# Editing a nanobody against a TonB domain protein

An exposed leucine lies on a strand of our target, the TonB C-terminal domain-containing protein of *Chondromyces crocatus*, with an arginine and a glutamate nearby. All structures and binding effects described here come from computation, not measurement.

Target sequence: MTGDVPKIDQKLAKLTDKIATCIADHGGLSAKSATLKLQFLVRTTGRAESVEIASKKSISDEAAQCVRTLLKGRSVGTPSDDPTGVTLTITLKPR

Starting nanobody: DVQLVESGGGLVQPGGSLRLSCAASESDSNNYFMAWYRQGPGEQRELVAVITGSGSAEYADSVKGRFTISRDNAKNMVYLLMSNLRPEDTAVYYCNRLGPGPWGQGTQVTVSS

Predicted complex (target, then binder):
Amino acid sequence: MTGDVPKIDQKLAKLTDKIATCIADHGGLSAKSATLKLQFLVRTTGRAESVEIASKKSISDEAAQCVRTLLKGRSVGTPSDDPTGVTLTITLKPR
Amino acid sequence: DVQLVESGGGLVQPGGSLRLSCAASESDSNNYFMAWYRQGPGEQRELVAVITGSGSAEYADSVKGRFTISRDNAKNMVYLLMSNLRPEDTAVYYCNRLGPGPWGQGTQVTVSS
Repeated sequence: MTGDVPKIDQKLAKLTDKIATCIADHGGLSAKSATLKLQFLVRTTGRAESVEIASKKSISDEAAQCVRTLLKGRSVGTPSDDPTGVTLTITLKPR
Repeated sequence: DVQLVESGGGLVQPGGSLRLSCAASESDSNNYFMAWYRQGPGEQRELVAVITGSGSAEYADSVKGRFTISRDNAKNMVYLLMSNLRPEDTAVYYCNRLGPGPWGQGTQVTVSS
């Protein structure tokens, strides 16, 4: 195992509406689908640290930064290893 | 798709040093966190060092003070400088962009007393 954060999906599921708000507040979606990848570290505190945007497609800089800010310092769960690195891929489609 | 190729491993005595290299096939990895992992015999793969897209470095406690991760984005390279090597550092070392995905062949480091 390369490490993992067992409760991360549960914790991140609570952000779905806030992520959608970031997109809506900053131009919405201009394409059939959009992708945002963020990376961060988790230490024994269980909080997302060093949150950075690794890539984005069809998402404004402002929307991506809004999502990064939602994650910054957020409790994401206790990692199995210290440190644990996480790559979060968010795929968005218009309704 | 990016390919990551590890090199620089070898046989070294305890207390010795090695520098591992990770070559990326494309520059789009320059925004990603880059990490070194290792897997010893019969062990699970463990994270050793991370360098963020912005250049900050973090280490596992077992290697802190002995290993240094760095990157040269102009050359699409990531390095791991390993100093004061110990037998427990013996492992296959892998570089990765902190994602699930195919692992390369890695580079073997053997520290033998």

Numbering is sequential along each chain. At the start, binder F33, V50 and E58 surround that leucine, target L41. Binder E58 also forms a salt bridge with target R43, while CDR2 residues 52 to 54 hydrogen-bond to target E52. Each mutant is compared with the working design, the best so far.

## S54->M + E58->S

What happens when CDR2 gains a methionine and gives up a charge?

Result: The mutant ranks about the same and is not kept. M54 retains the backbone hydrogen bond to target E52 and replaces the side-chain bond with packing. S58 loses the salt bridge to target R43, a loss that new packing may offset.

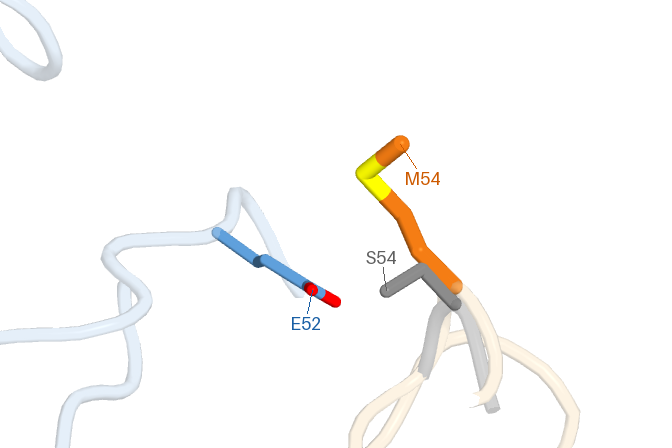
S54->M beside target E52, with the old side chain gray, the new one orange and the target blue. Each close-up shows one of several predicted models, with close polar atoms joined by dashes; a bond that most other predictions lack is treated as absent in the text.

## N31->D + T52->V + G99->A

How does one edit in each CDR affect the complex?

Result: It is predicted to be greatly destabilized, and the binder cannot be placed reliably. N31 lay against target A54, while G99 had no steady partner. Valine cannot make T52's hydroxyl bond to target E52, which is one possible cause.

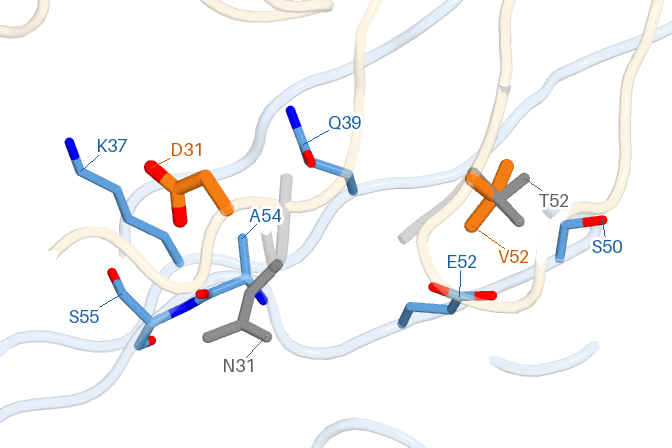
N31->D + T52->V laid onto the earlier pose, near target E52 and A54.

## N30->S + S56->I + P100->L

What do a CDR1 serine and greasy side chains in CDR2 and CDR3 do?

Result: The modelled interface improves, and this becomes the working design. L100 rests against target T87, where proline made no lasting contact. I56 only grazes target S50 and position 30 stays unengaged, so the leucine is the likeliest contributor, though it is not tested alone.

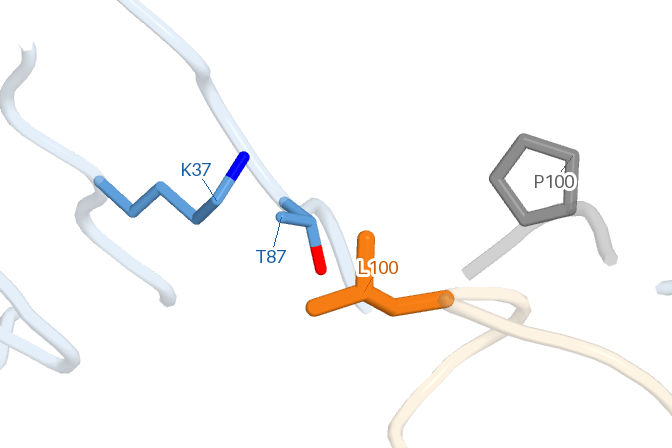
P100->L near target K37 and T87, with the old binder laid onto the new pose.

## A57->T + E58->L

How do threonine and leucine fare side by side in CDR2?

Result: The mutant is predicted to bind worse and is dropped. L58 touches target L41, R43 and P83, but the salt bridge to R43 is gone. T57, like the alanine, has no steady target contact. Either edit could be responsible.

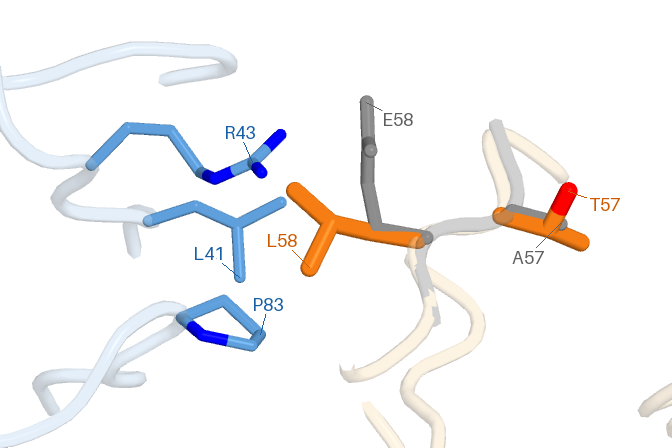
A57->T + E58->L with target L41, R43 and P83.

## V50->Y + I56->N + E58->Y

What if CDR2 takes two aromatic rings and an asparagine?

Result: It ranks far worse. Y50 still meets target L41 and N56 brushes target E52, but Y58 loses the glutamate's contacts. The binder shifts and CDR1 leaves target A54 and S55, suggesting that the rings are too bulky here.

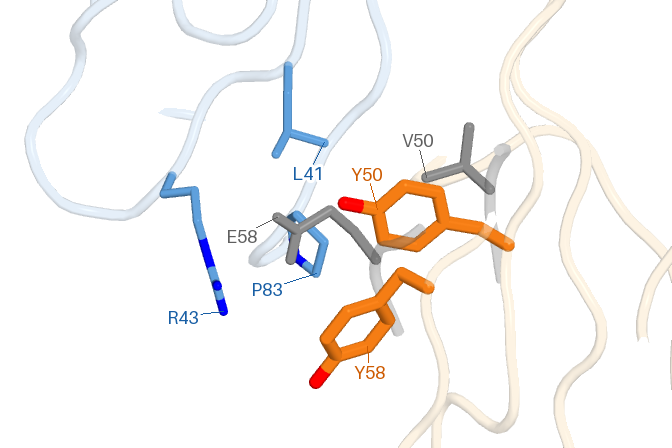
V50->Y + E58->Y with target L41, R43 and P83.

## F33->S + E58->Q + L98->H

What follows from a polar replacement in every CDR?

Result: A much weaker binder is expected, with no dependable placement. F33 lay against target Q39, F40, L41 and E52, a surface serine is probably too small to cover. Q58 also gives up the charge facing target R43, and H98 replaces the leucine on target G85.

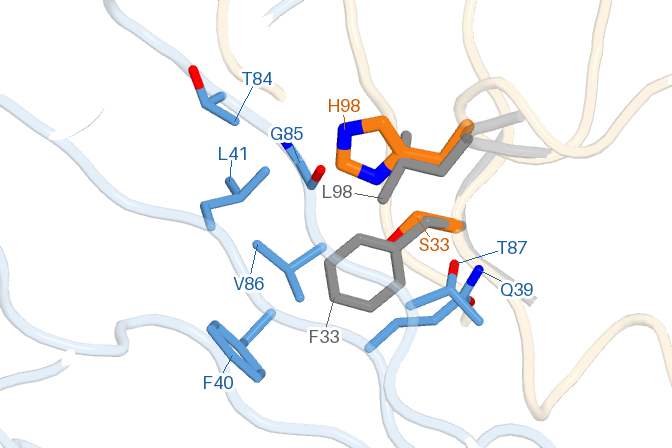
F33->S + L98->H laid onto the earlier pose, near target Q39, L41 and G85.

## Y32->L + F33->N

How does CDR1 respond to exchanging its aromatic pair?

Result: Predicted binding is far worse, and no clear arrangement emerges. Leucine cannot reproduce Y32's hydrogen bond to target S55, and asparagine lacks the broad nonpolar face that F33 presents to target L41. Both losses may matter.

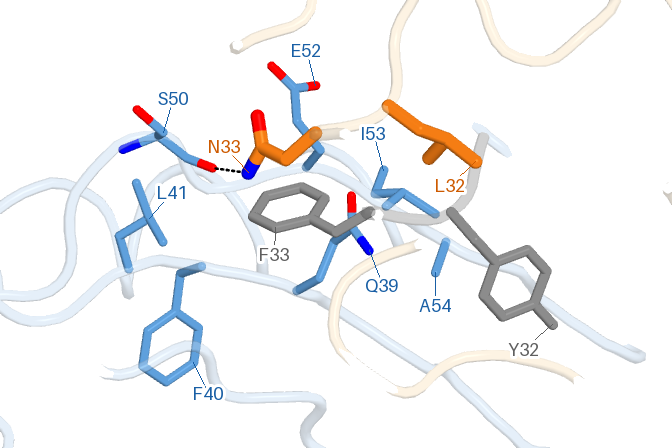
Y32->L + F33->N with target Q39, L41 and A54.

## G99->W

What does a tryptophan do in place of this CDR3 glycine?

Result: The edit is predicted to destabilize the complex. W99 gains contact with target M1, and binder L98 with target Q39, while framework R45 leaves target T2. The added packing may not repay that loss or the loss of glycine's backbone freedom.

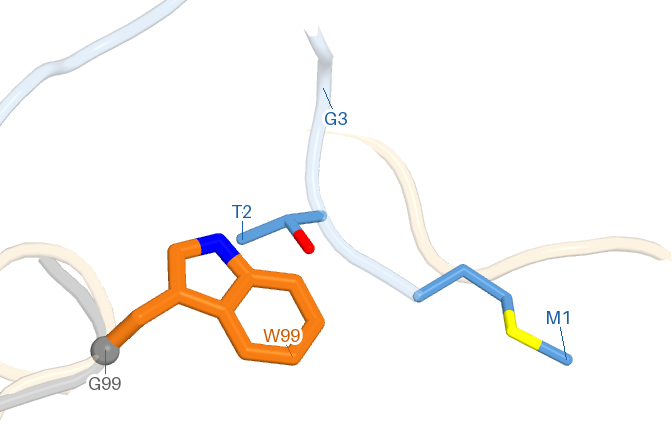
G99->W with target M1, T2 and G3.

## G53->D + Y59->S + L98->I

What comes of an acid and a serine in CDR2, with isoleucine in CDR3?

Result: The modelled interface deteriorates sharply. G53's backbone bond to target E52 gives way to an aspartate beside that glutamate, a likely repulsion. Position 59 remains marginal. I98 adds contacts with target V86 and T87, but binder Y32 loses its bond to target S55.

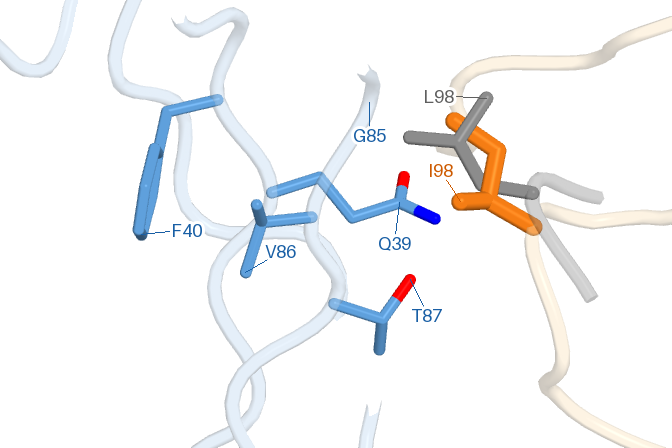
L98->I with target G85, V86 and T87.

## F33->Y + G53->Y + L98->V

How do tyrosines in CDR1 and CDR2 combine with a shorter CDR3 residue?

Result: The mutant ranks far worse, and its placement is uncertain. The tyrosines may crowd target E52, which both old residues contacted, and valine may fall short of target G85.

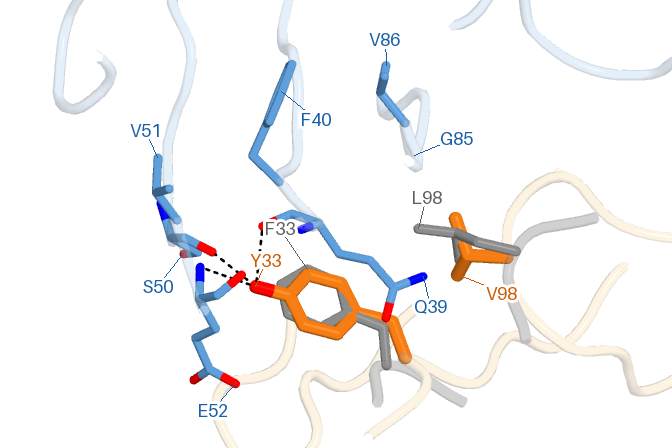
F33->Y + L98->V with target Q39, E52 and G85.

## Y32->I + V50->I

What does isoleucine bring to CDR1 and CDR2?

Result: The pair is predicted to destabilize the complex severely. I32 loses the tyrosine's contacts with target A54 and S55. The binder shifts, and position 50 moves from target L41 to P83, so the original fit seems to depend on shape as well as greasiness.

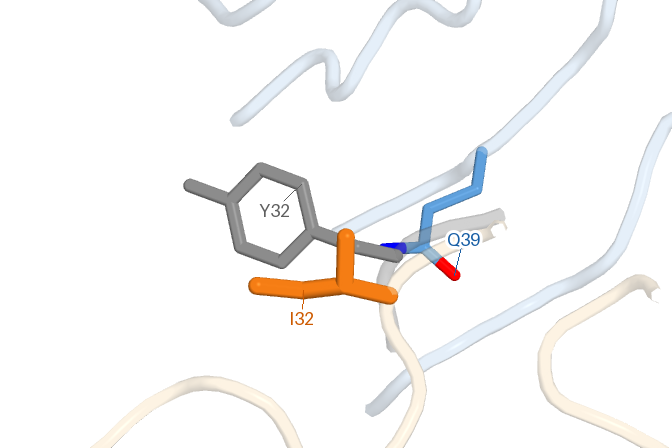
Y32->I near target Q39, with the old binder laid onto the new pose.

## N31->P + Y32->W + E58->R

What if CDR1 is reshaped while a CDR2 charge is reversed?

Result: This is expected to be a far weaker binder. P31 leaves target A54, and W32 touches target Q39 and A54 without bonding to S55. R58 pairs with target E49 but sits near target R43, probably turning an attraction into a repulsion.

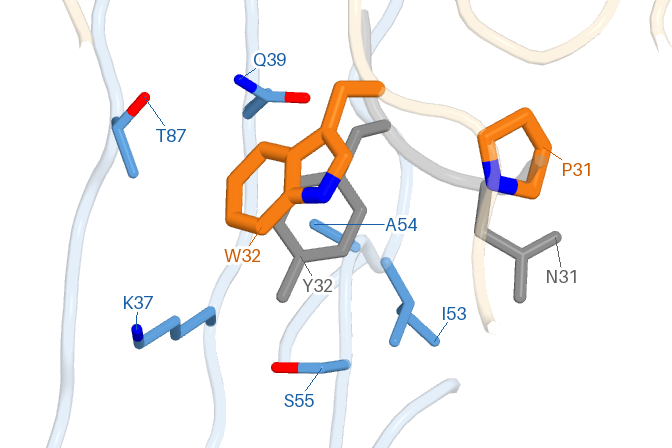
N31->P + Y32->W with target Q39, A54 and S55.

## G53->S + E58->L

How does leucine 58 behave alongside a serine elsewhere in CDR2?

Result: The mutant is predicted to bind better, and both edits are carried forward. L58 trades the salt bridge for a nonpolar fit across target L41, P83 and T84. Binder L47 and T52 gain packing on target T84 and L41 respectively, although S53 loses the backbone bond to target E52 and CDR1 sheds some contacts.

The same leucine ranked worse with A57->T, so its companion edit appears to matter.

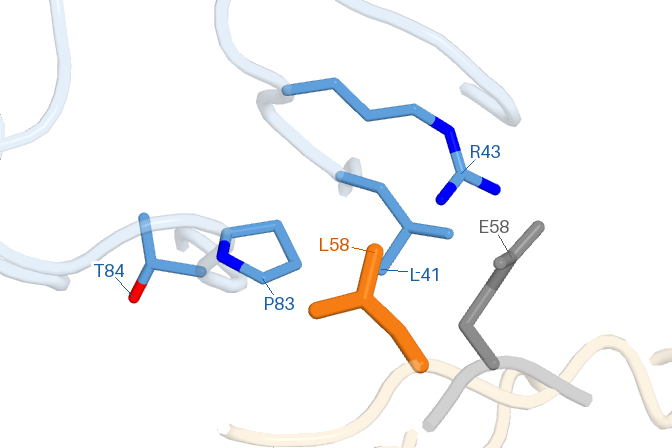
E58->L with target L41, R43, P83 and T84.

## I56->E

What happens when a greasy CDR2 residue becomes acidic?

Result: The edit is predicted to stabilize the complex and joins the working design. Isoleucine only skimmed target L41, R43 and S50. Glutamate lies against the first, forms a salt bridge with the second and hydrogen-bonds to the third. These gains apparently outweigh the like charge of nearby target E49.

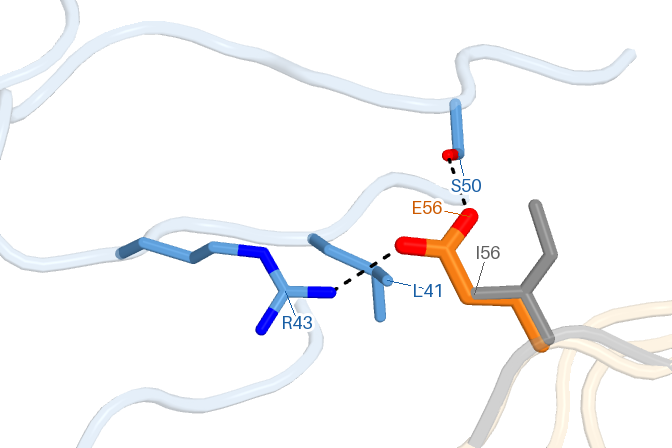
I56->E with target L41, R43 and S50.

## A57->P + L58->A + G99->W

How does a stiffer, trimmed CDR2 pair with tryptophan in CDR3?

Result: The modelled interface deteriorates greatly. A58 hardly reaches the patch leucine covered, P57 has no steady contact, and binder E56 loses its hold on target L41 and R43. W99 touches target T2, but already ranked worse alone and may share the blame.

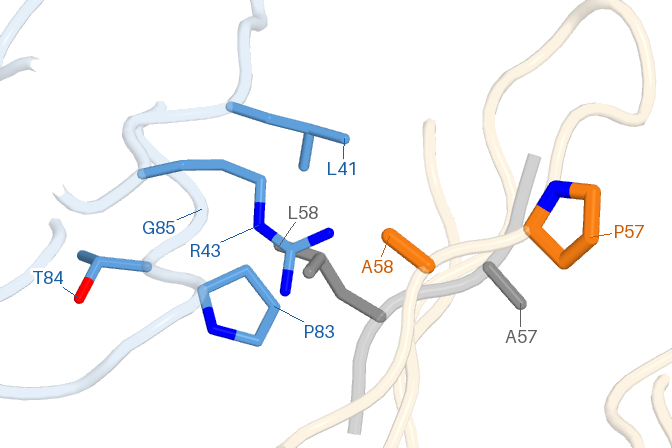
A57->P + L58->A with target L41, R43, P83 and T84.

## Y32->K + S53->L + L98->R

What do positive charges in CDR1 and CDR3 do, together with a CDR2 leucine?

Result: Far worse binding is predicted, with no trustworthy placement. Charged residues replace those resting on target A54, G85 and V86, where burying a charge is probably costly. L53 may also crowd target E52.

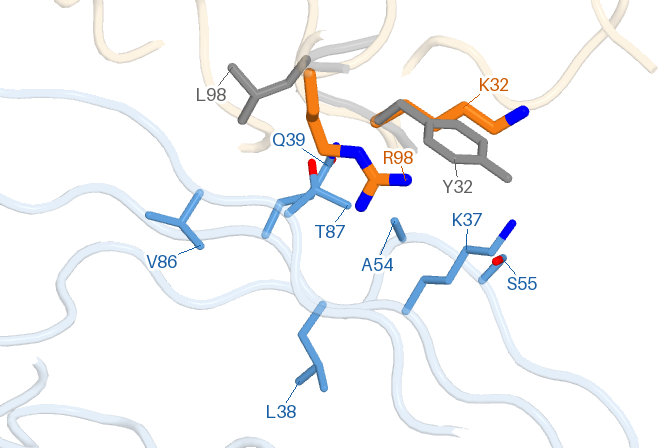
Y32->K + L98->R laid onto the earlier pose, near target K37, A54 and V86.

## F33->Y + R97->I + L100->I

What is the effect of an extra CDR1 hydroxyl and two CDR3 isoleucines?

Result: The mutant ranks far worse and finds no well-defined position. F33 and R97 both made backbone hydrogen bonds with target Q39, and L100 lay against target K37 and T87. The hydroxyl or the branching close to the backbone could disturb this fit.

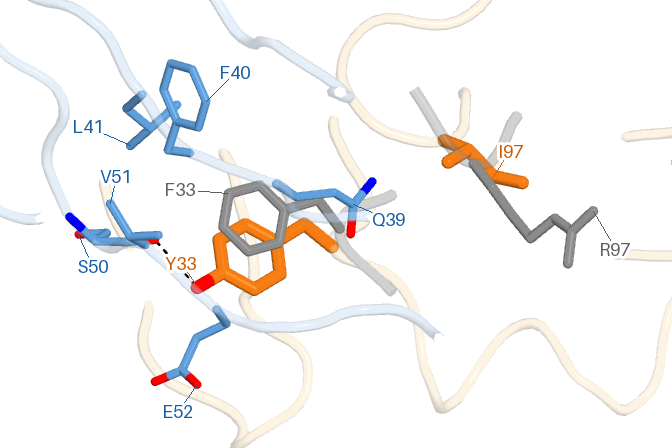
F33->Y + R97->I with target Q39, F40 and L41.

## The final design and what this target wants

The best design carries N30->S + G53->S + S56->E + E58->L + P100->L. It ranks far better than the start, and its interface is predicted with confidence.

Final sequence: DVQLVESGGGLVQPGGSLRLSCAASESDSSNYFMAWYRQGPGEQRELVAVITSSGEALYADSVKGRFTISRDNAKNMVYLLMSNLRPEDTAVYYCNRLGLGPWGQGTQVTVSS

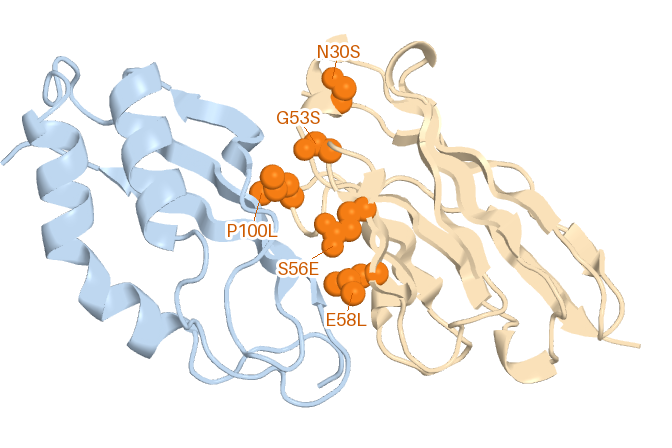
The final complex, with the target pale blue, the binder pale orange and the changed side chains as orange spheres.

The predictions favor surrounding target L41 with binder F33, V50, T52 and L58, with a glutamate at 56 to meet target R43 and S50. That glutamate is the only gain isolated by a single edit. They also favor binder Y32 on target A54, backbone bonds from binder 33 and 97 to target Q39, and leucines at 98 and 100 along target G85 to T87.

They disfavor replacing binder Y32, F33 or L98, enlarging position 50, an acidic or bulky residue at 53, a positive charge at 58, and tryptophan at 99. Except for that tryptophan, these warnings rest on combined edits and remain inferences.